# Nanobody mutations at a basic site on a phage protein

Target, a phage protein or one domain of it: MALTKINVEIFVEMYDCECCGAYDTVSVTDDKGNDWYYDGHFGGTNCPFPIKTYSIRETKKNARKWYRENGFDAKISVSDKRM

Starting nanobody (VHH): QVQLQESGGGLVQAGGSLRLSCATSTHLSSDEAMAWFRQAPGKEREFVAVLDIGDGSTDYANSVKNRFTISRDNAKNTVYLQMNSLKPEDTAVYYCAAEVYVYDGGTVEYDWNWGQGTQVTVSS

Modelled complex:
Amino acid sequence: MALTKINVEIFVEMYDCECCGAYDTVSVTDDKGNDWYYDGHFGGTNCPFPIKTYSIRETKKNARKWYRENGFDAKISVSDKRM
Amino acid sequence: QVQLQESGGGLVQAGGSLRLSCATSTHLSSDEAMAWFRQAPGKEREFVAVLDIGDGSTDYANSVKNRFTISRDNAKNTVYLQMNSLKPEDTAVYYCAAEVYVYDGGTVEYDWNWGQGTQVTVSS
């Protein structure tokens, strides 16, 4: 199956809530208009592939698999602002 | 810059086997992957198999699952594609690909770096 190139941006941030302490958030956007979010405080996500905030490698791998299964060859950019 | 050298292609009868090799010029990091793609005449390049360097996990296109196996020799910086039960529709140029990354001010971009390809022809 021929794959269409797609740019995917994964943005990882630590949010420090005065009452809740620190937690991670992940935003995933692409140039087809998808915009998904993971909230480490409440554990909610609308992202169709697993997000592992402890392993950017696993998250990238999961993203590539999902995009491939949906007809896309993903070029993935990761910005990890926790560092 | 990672350089890739494929070898092992050739002519084989249907039902036969071949092993493709891909040597890389440097070690890949645990954040990266190695893959095989193929391109048949008049068609676009398609995914065949991928191996994650960090944990050794693999994934395959449905059309080759249970017939092809991707593997790695850590000592030689070499990735293999064992192709069994070959069919005429497997005829294609097979490309090795190494995932490479570029660090740019807090952003890491991951994309494939391609070899030149090796021809596999399966006759009936």

Numbering is sequential along each chain, with no antibody scheme. The target's site combines a largely basic helical face (R57, K60, K61, R64, K65, R68, E69), a strand (D73 to S79) and the N-terminus (M1 to L3). The nanobody's CDR2 faces the helix, while CDR3 pairs with the strand and also reaches the helix.

All structures and binding outcomes here are computed, and none comes from an assay. Each candidate adds mutations to the template, the best design so far.

## G54->F and D55->Y

Relative to the template, this pair is predicted to make the interaction much weaker. Binder G54 only grazes target R57, while D55 forms salt bridges with target R57 and K61. The candidate has no reliable pose. Lost charge pairing and added bulk are both plausible causes.

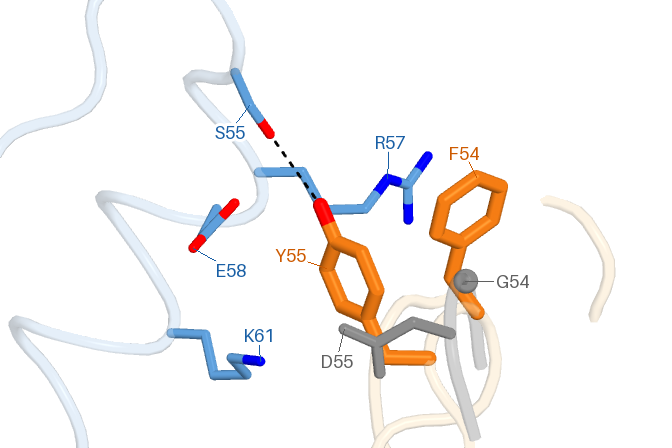
G54->F and D55->Y near target R57, E58 and K61, with old side chains gray, new ones orange and target residues blue. Throughout, dashed lines are the polar contacts of just the one model drawn; some don't hold up in repeat predictions, and the text doesn't count them.

## D59->W and T107->F

With these mutations, predicted binding moves sharply downward. Binder D59 pairs with target K65 and R68, and T107 sits against target S77 and hydrogen-bonds to S79. Neither new ring can reproduce those polar contacts. No dependable pose emerges, and the two effects cannot be separated.

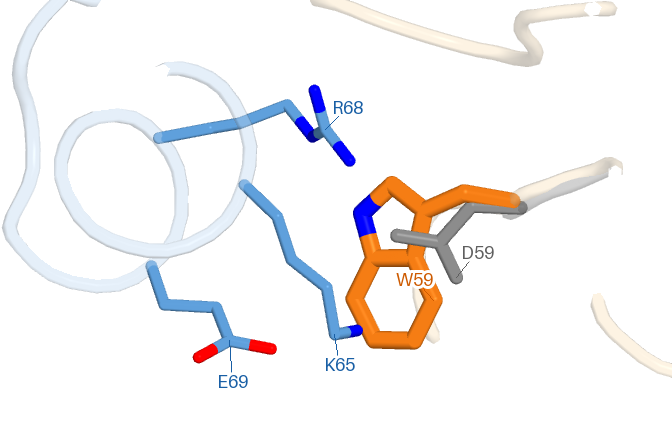
D59->W, overlaid on the template's pose, near target K65, R68 and E69.

## D55->Y and W112->N

This candidate is predicted to be strongly affinity-lowering. Binder D55 again gives up its charge. W112, which lies against target R64 and hydrogen-bonds to D73, becomes a much smaller amide. The modelled pose is uncertain, and either loss could be responsible.

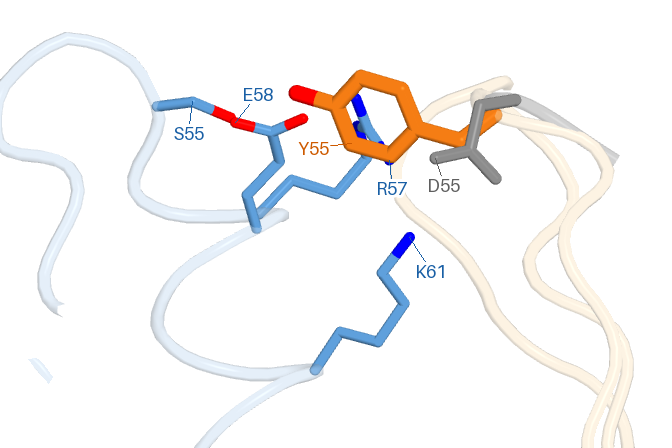
D55->Y, overlaid on the template's pose, near target R57, E58 and K61.

## G54->E and E109->T

Adding this pair should make binding much tighter, according to the prediction. Binder E54 rests against target R57 and forms a salt bridge with it, taking over from D55. Binder T109 trades the glutamate's salt bridge to target K75 for packing on K75 and a hydrogen bond to S77.

Elsewhere, binder D52 gains a salt bridge to target K61, and E32 gains a backbone hydrogen bond to target R57 as D31 loses one to K60. An acid suits the basic helix and threonine suits a strand, but neither is tested alone. Both enter the template.

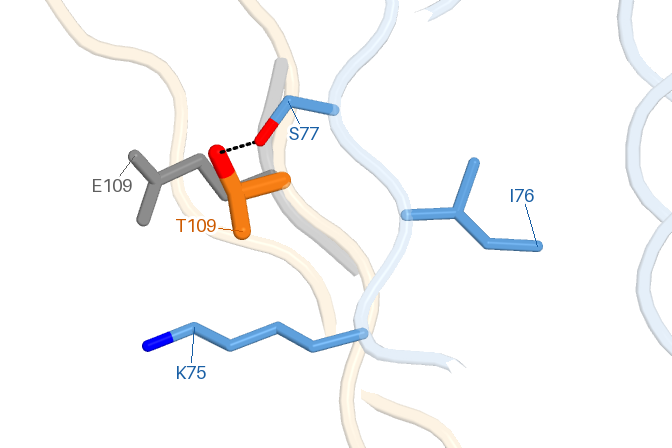
E109->T beside target K75, I76 and S77.

## V108->L

Predicted affinity is essentially unaltered by V108->L. Binder valine and leucine make the same backbone-to-backbone hydrogen bond with target V78, which suggests the side chain contributes little. The template keeps valine.

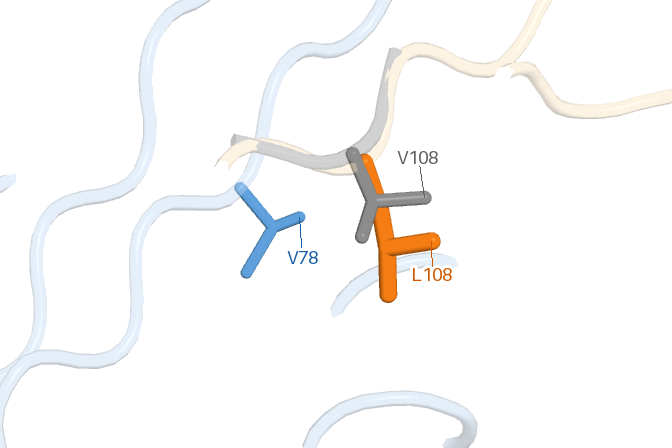
V108->L beside target V78.

## D111->Y

Relative to the template, D111->Y makes the modelled interaction stronger. Binder D111 has a salt bridge to target K5 but sits near the like-charged D73. Tyrosine gives up both and still packs on target K75, so relief of repulsion may outweigh the lost bridge.

The framework contacts also shift: binder Q39 and W114 engage target M1 and L3, while E44 and E46 lose their contacts with the N-terminus. Y111 is carried forward.

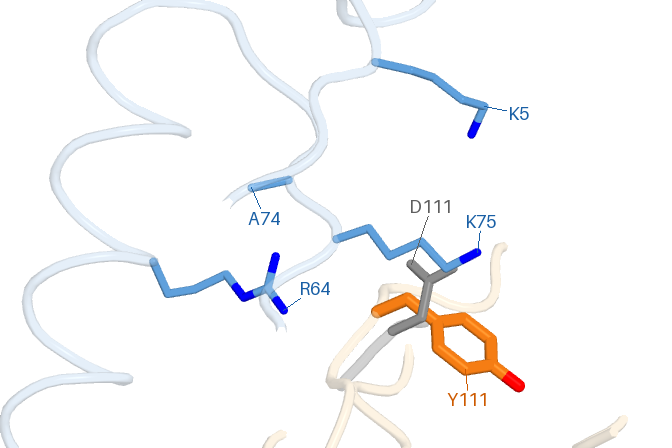
D111->Y among target K5, R64, A74 and K75.

## E99->R and Y111->M

The computed direction for this pair is steeply downward. Binder E99 forms salt bridges with target K60 and R64, and Y111 leans on target K75. The candidate cannot be placed with confidence. An arginine between two positive residues is a likely problem, though losing the ring may also matter.

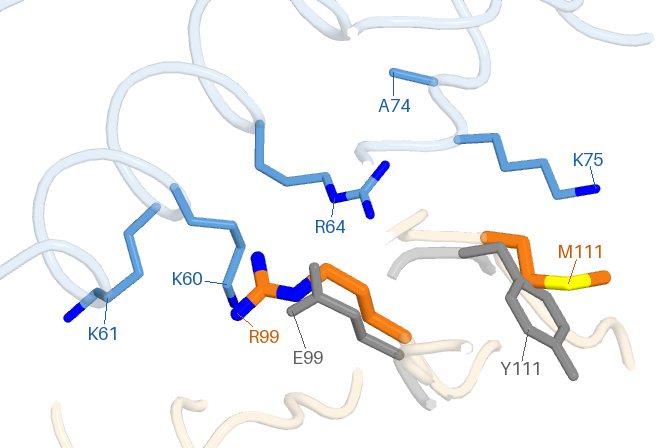
E99->R and Y111->M, overlaid on the template's pose, near target K60, R64 and K75.

## D55->S

D55->S is modelled as strongly affinity-lowering. Serine makes no lasting contact where binder D55 pairs with target K61. Binder S57 also loses its hydrogen bond to K61, and the Q39 contact with the backbone of target M1 and the W114 contact with L3 disappear. Since serine is small, this lone mutation points to a need for the charge at 55.

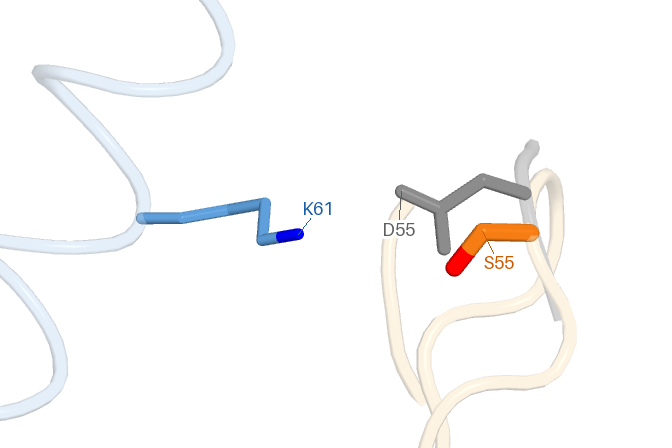
D55->S beside target K61.

## D59->G and G106->Q

Adding these two mutations is expected to make binding much weaker. Glycine removes binder D59's salt bridges to target K65 and R68. Q106, like the glycine it replaces, only skims the end of the target strand. Binder E32 also loses its bonds to target R57 and K60. The missing D59 charge is the likelier cause, though it is not isolated.

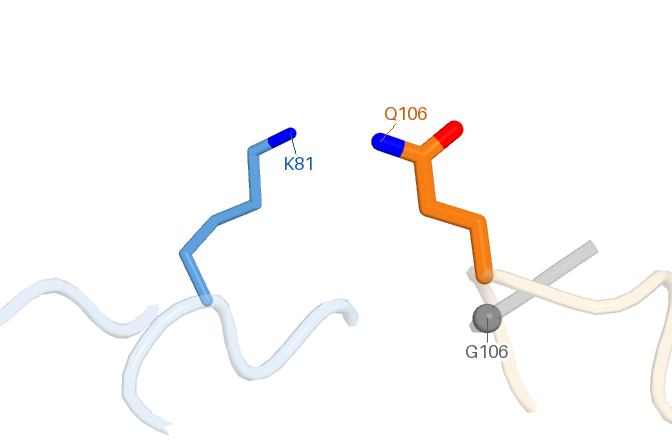
G106->Q near target K81.

## D31->W and T107->I

Predicted affinity is improved for this pair. Binder position 31 has no steady target contact as either residue. I107 still packs on target S77 but lacks threonine's hydrogen bond to S79. Binder E32's salt bridge to target K60 and E99's packing on it are also lost. Isoleucine does favor strands, but the contacts do not explain the gain. Both mutations join the template.

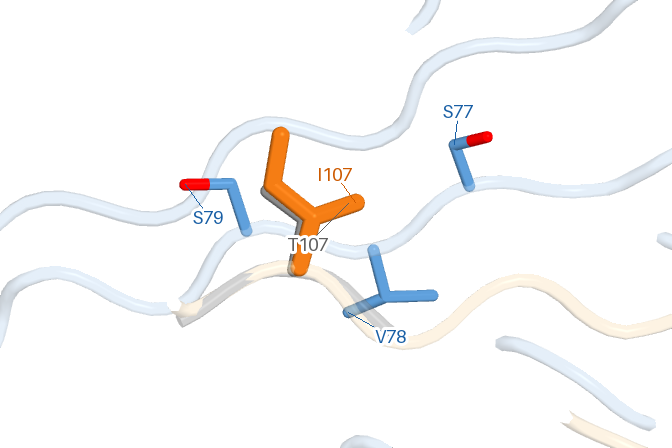
T107->I beside target S77, V78 and S79.

## E32->Y and W112->R

Against the template, this pair makes the predicted interaction far weaker. Binder E32 has a salt bridge and a backbone hydrogen bond to target R57, and W112 packs on target R64. No trustworthy pose results. The pair removes an acid and adds a positive charge at a basic surface, and both could hurt.

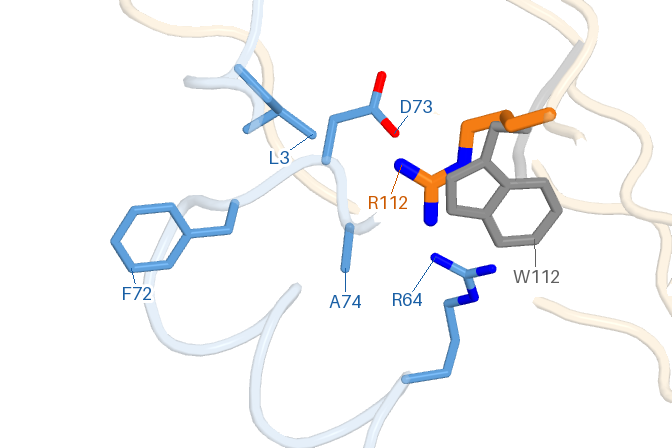
W112->R, overlaid on the template's pose, near target L3, R64 and D73.

## E32->Y and V50->W

Computed binding moves downward with these mutations. Binder Y32 packs on target R57 and K60 and hydrogen-bonds to the R57 backbone, but the salt bridge is gone. V50 hardly reaches target R68, whereas W50 packs on R64. Binder R45 loses contact with target A2.

The new packing apparently does not repay the losses. Y32 is compatible with a pose here, which hints that W112->R contributes to the previous candidate's larger drop.

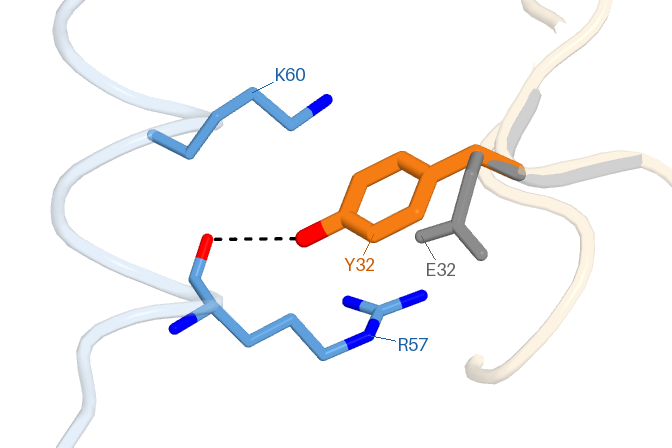
E32->Y beside target R57 and K60.

## D55->N and Y111->K

The prediction marks this candidate as severely affinity-lowering. Asparagine keeps binder D55's shape without the charge that pairs with target K61. Lysine replaces the Y111 ring with a positive charge next to target K75. The pose is unresolved. The outcome fits the D55->S result, but the lysine may share the blame.

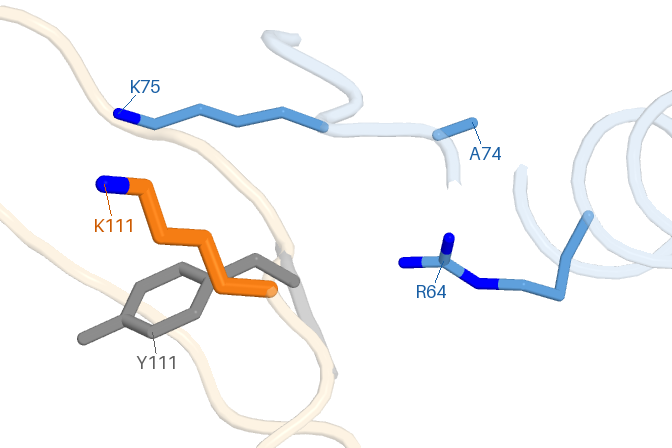
Y111->K, overlaid on the template's pose, near target R64, A74 and K75.

## D52->Y

Adding D52->Y should, by prediction, make binding far weaker. Binder D52 forms salt bridges with target R57 and K61. Tyrosine keeps only the packing on K61, and binder E32 loses its backbone hydrogen bond to R57. Packing seems a poor substitute for charge here.

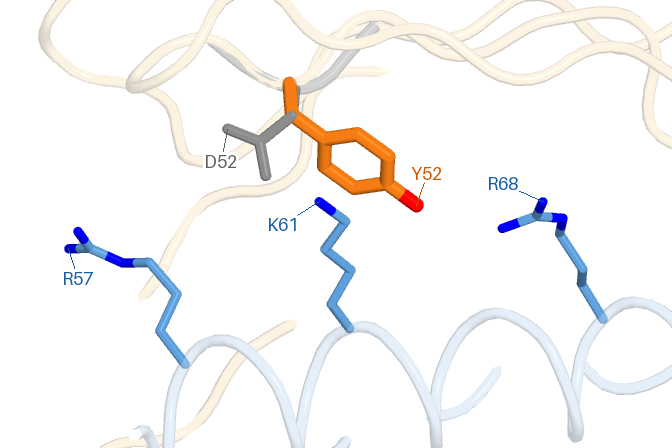
D52->Y among target R57, K61 and R68.

## Y110->L

Expected affinity is badly compromised by Y110->L. Binder Y110 links the target's helix and strand, packing on K60 and V78 and making hydrogen bonds through its backbone to R64 and I76. With leucine, no convincing pose is found. Leucine has the same backbone groups, so the larger aromatic side chain probably anchors the loop.

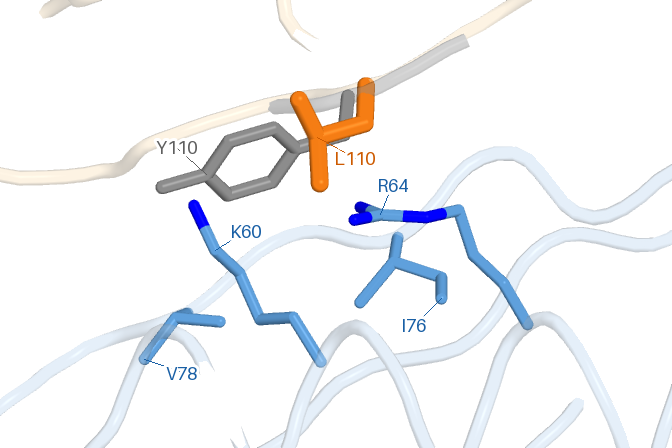
Y110->L, overlaid on the template's pose, among target K60, R64, I76 and V78.

## V108->F

Relative to the template, V108->F leaves the modelled interaction about as strong. Like leucine, phenylalanine keeps the binder's backbone hydrogen bond to target V78 and adds no contact. Valine stays.

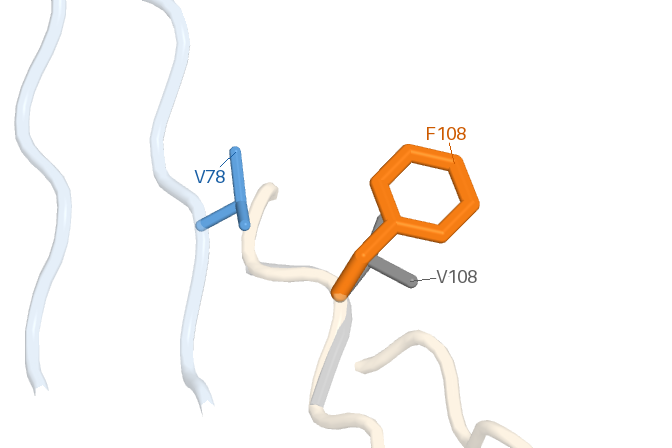
V108->F beside target V78.

## The resulting design

The best design carries D31->W, G54->E, T107->I, E109->T and D111->Y. It has a confidently modelled interface and is predicted to bind far better than the starting nanobody.

Final sequence: QVQLQESGGGLVQAGGSLRLSCATSTHLSSWEAMAWFRQAPGKEREFVAVLDIEDGSTDYANSVKNRFTISRDNAKNTVYLQMNSLKPEDTAVYYCAAEVYVYDGGIVTYYWNWGQGTQVTVSS

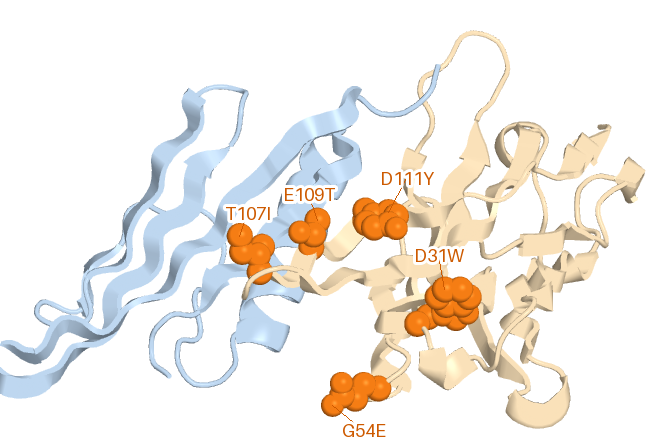
The final complex, with the target pale blue, the binder pale orange and side chains that differ from the start as orange spheres.

## What the predictions favor

Against the target's basic helix, the predictions favor acidic binder residues: E32 and E54 at R57, D52 at R57 and K61, D55 at K61, D59 at K65 and R68, and E99 at K60 and R64. The evidence is clearest for D52 and D55, each changed alone.

Along the target strand, they favor backbone pairing and uncharged CDR3 side chains. Binder Y110 appears to be the anchor, with Y111 on target K75 and W112 on R64. I107 and T109 fit, although each arrives with another mutation. Position 108 accepts valine, leucine or phenylalanine. The binder's framework adds contacts with target M1 to L3.

The changes to avoid are neutralizing the helix-facing acids, even in exchange for aromatic packing, and replacing Y110 with leucine. Positive charges at binder 99, 111 or 112 also look unfavorable, though each is tested only in a pair.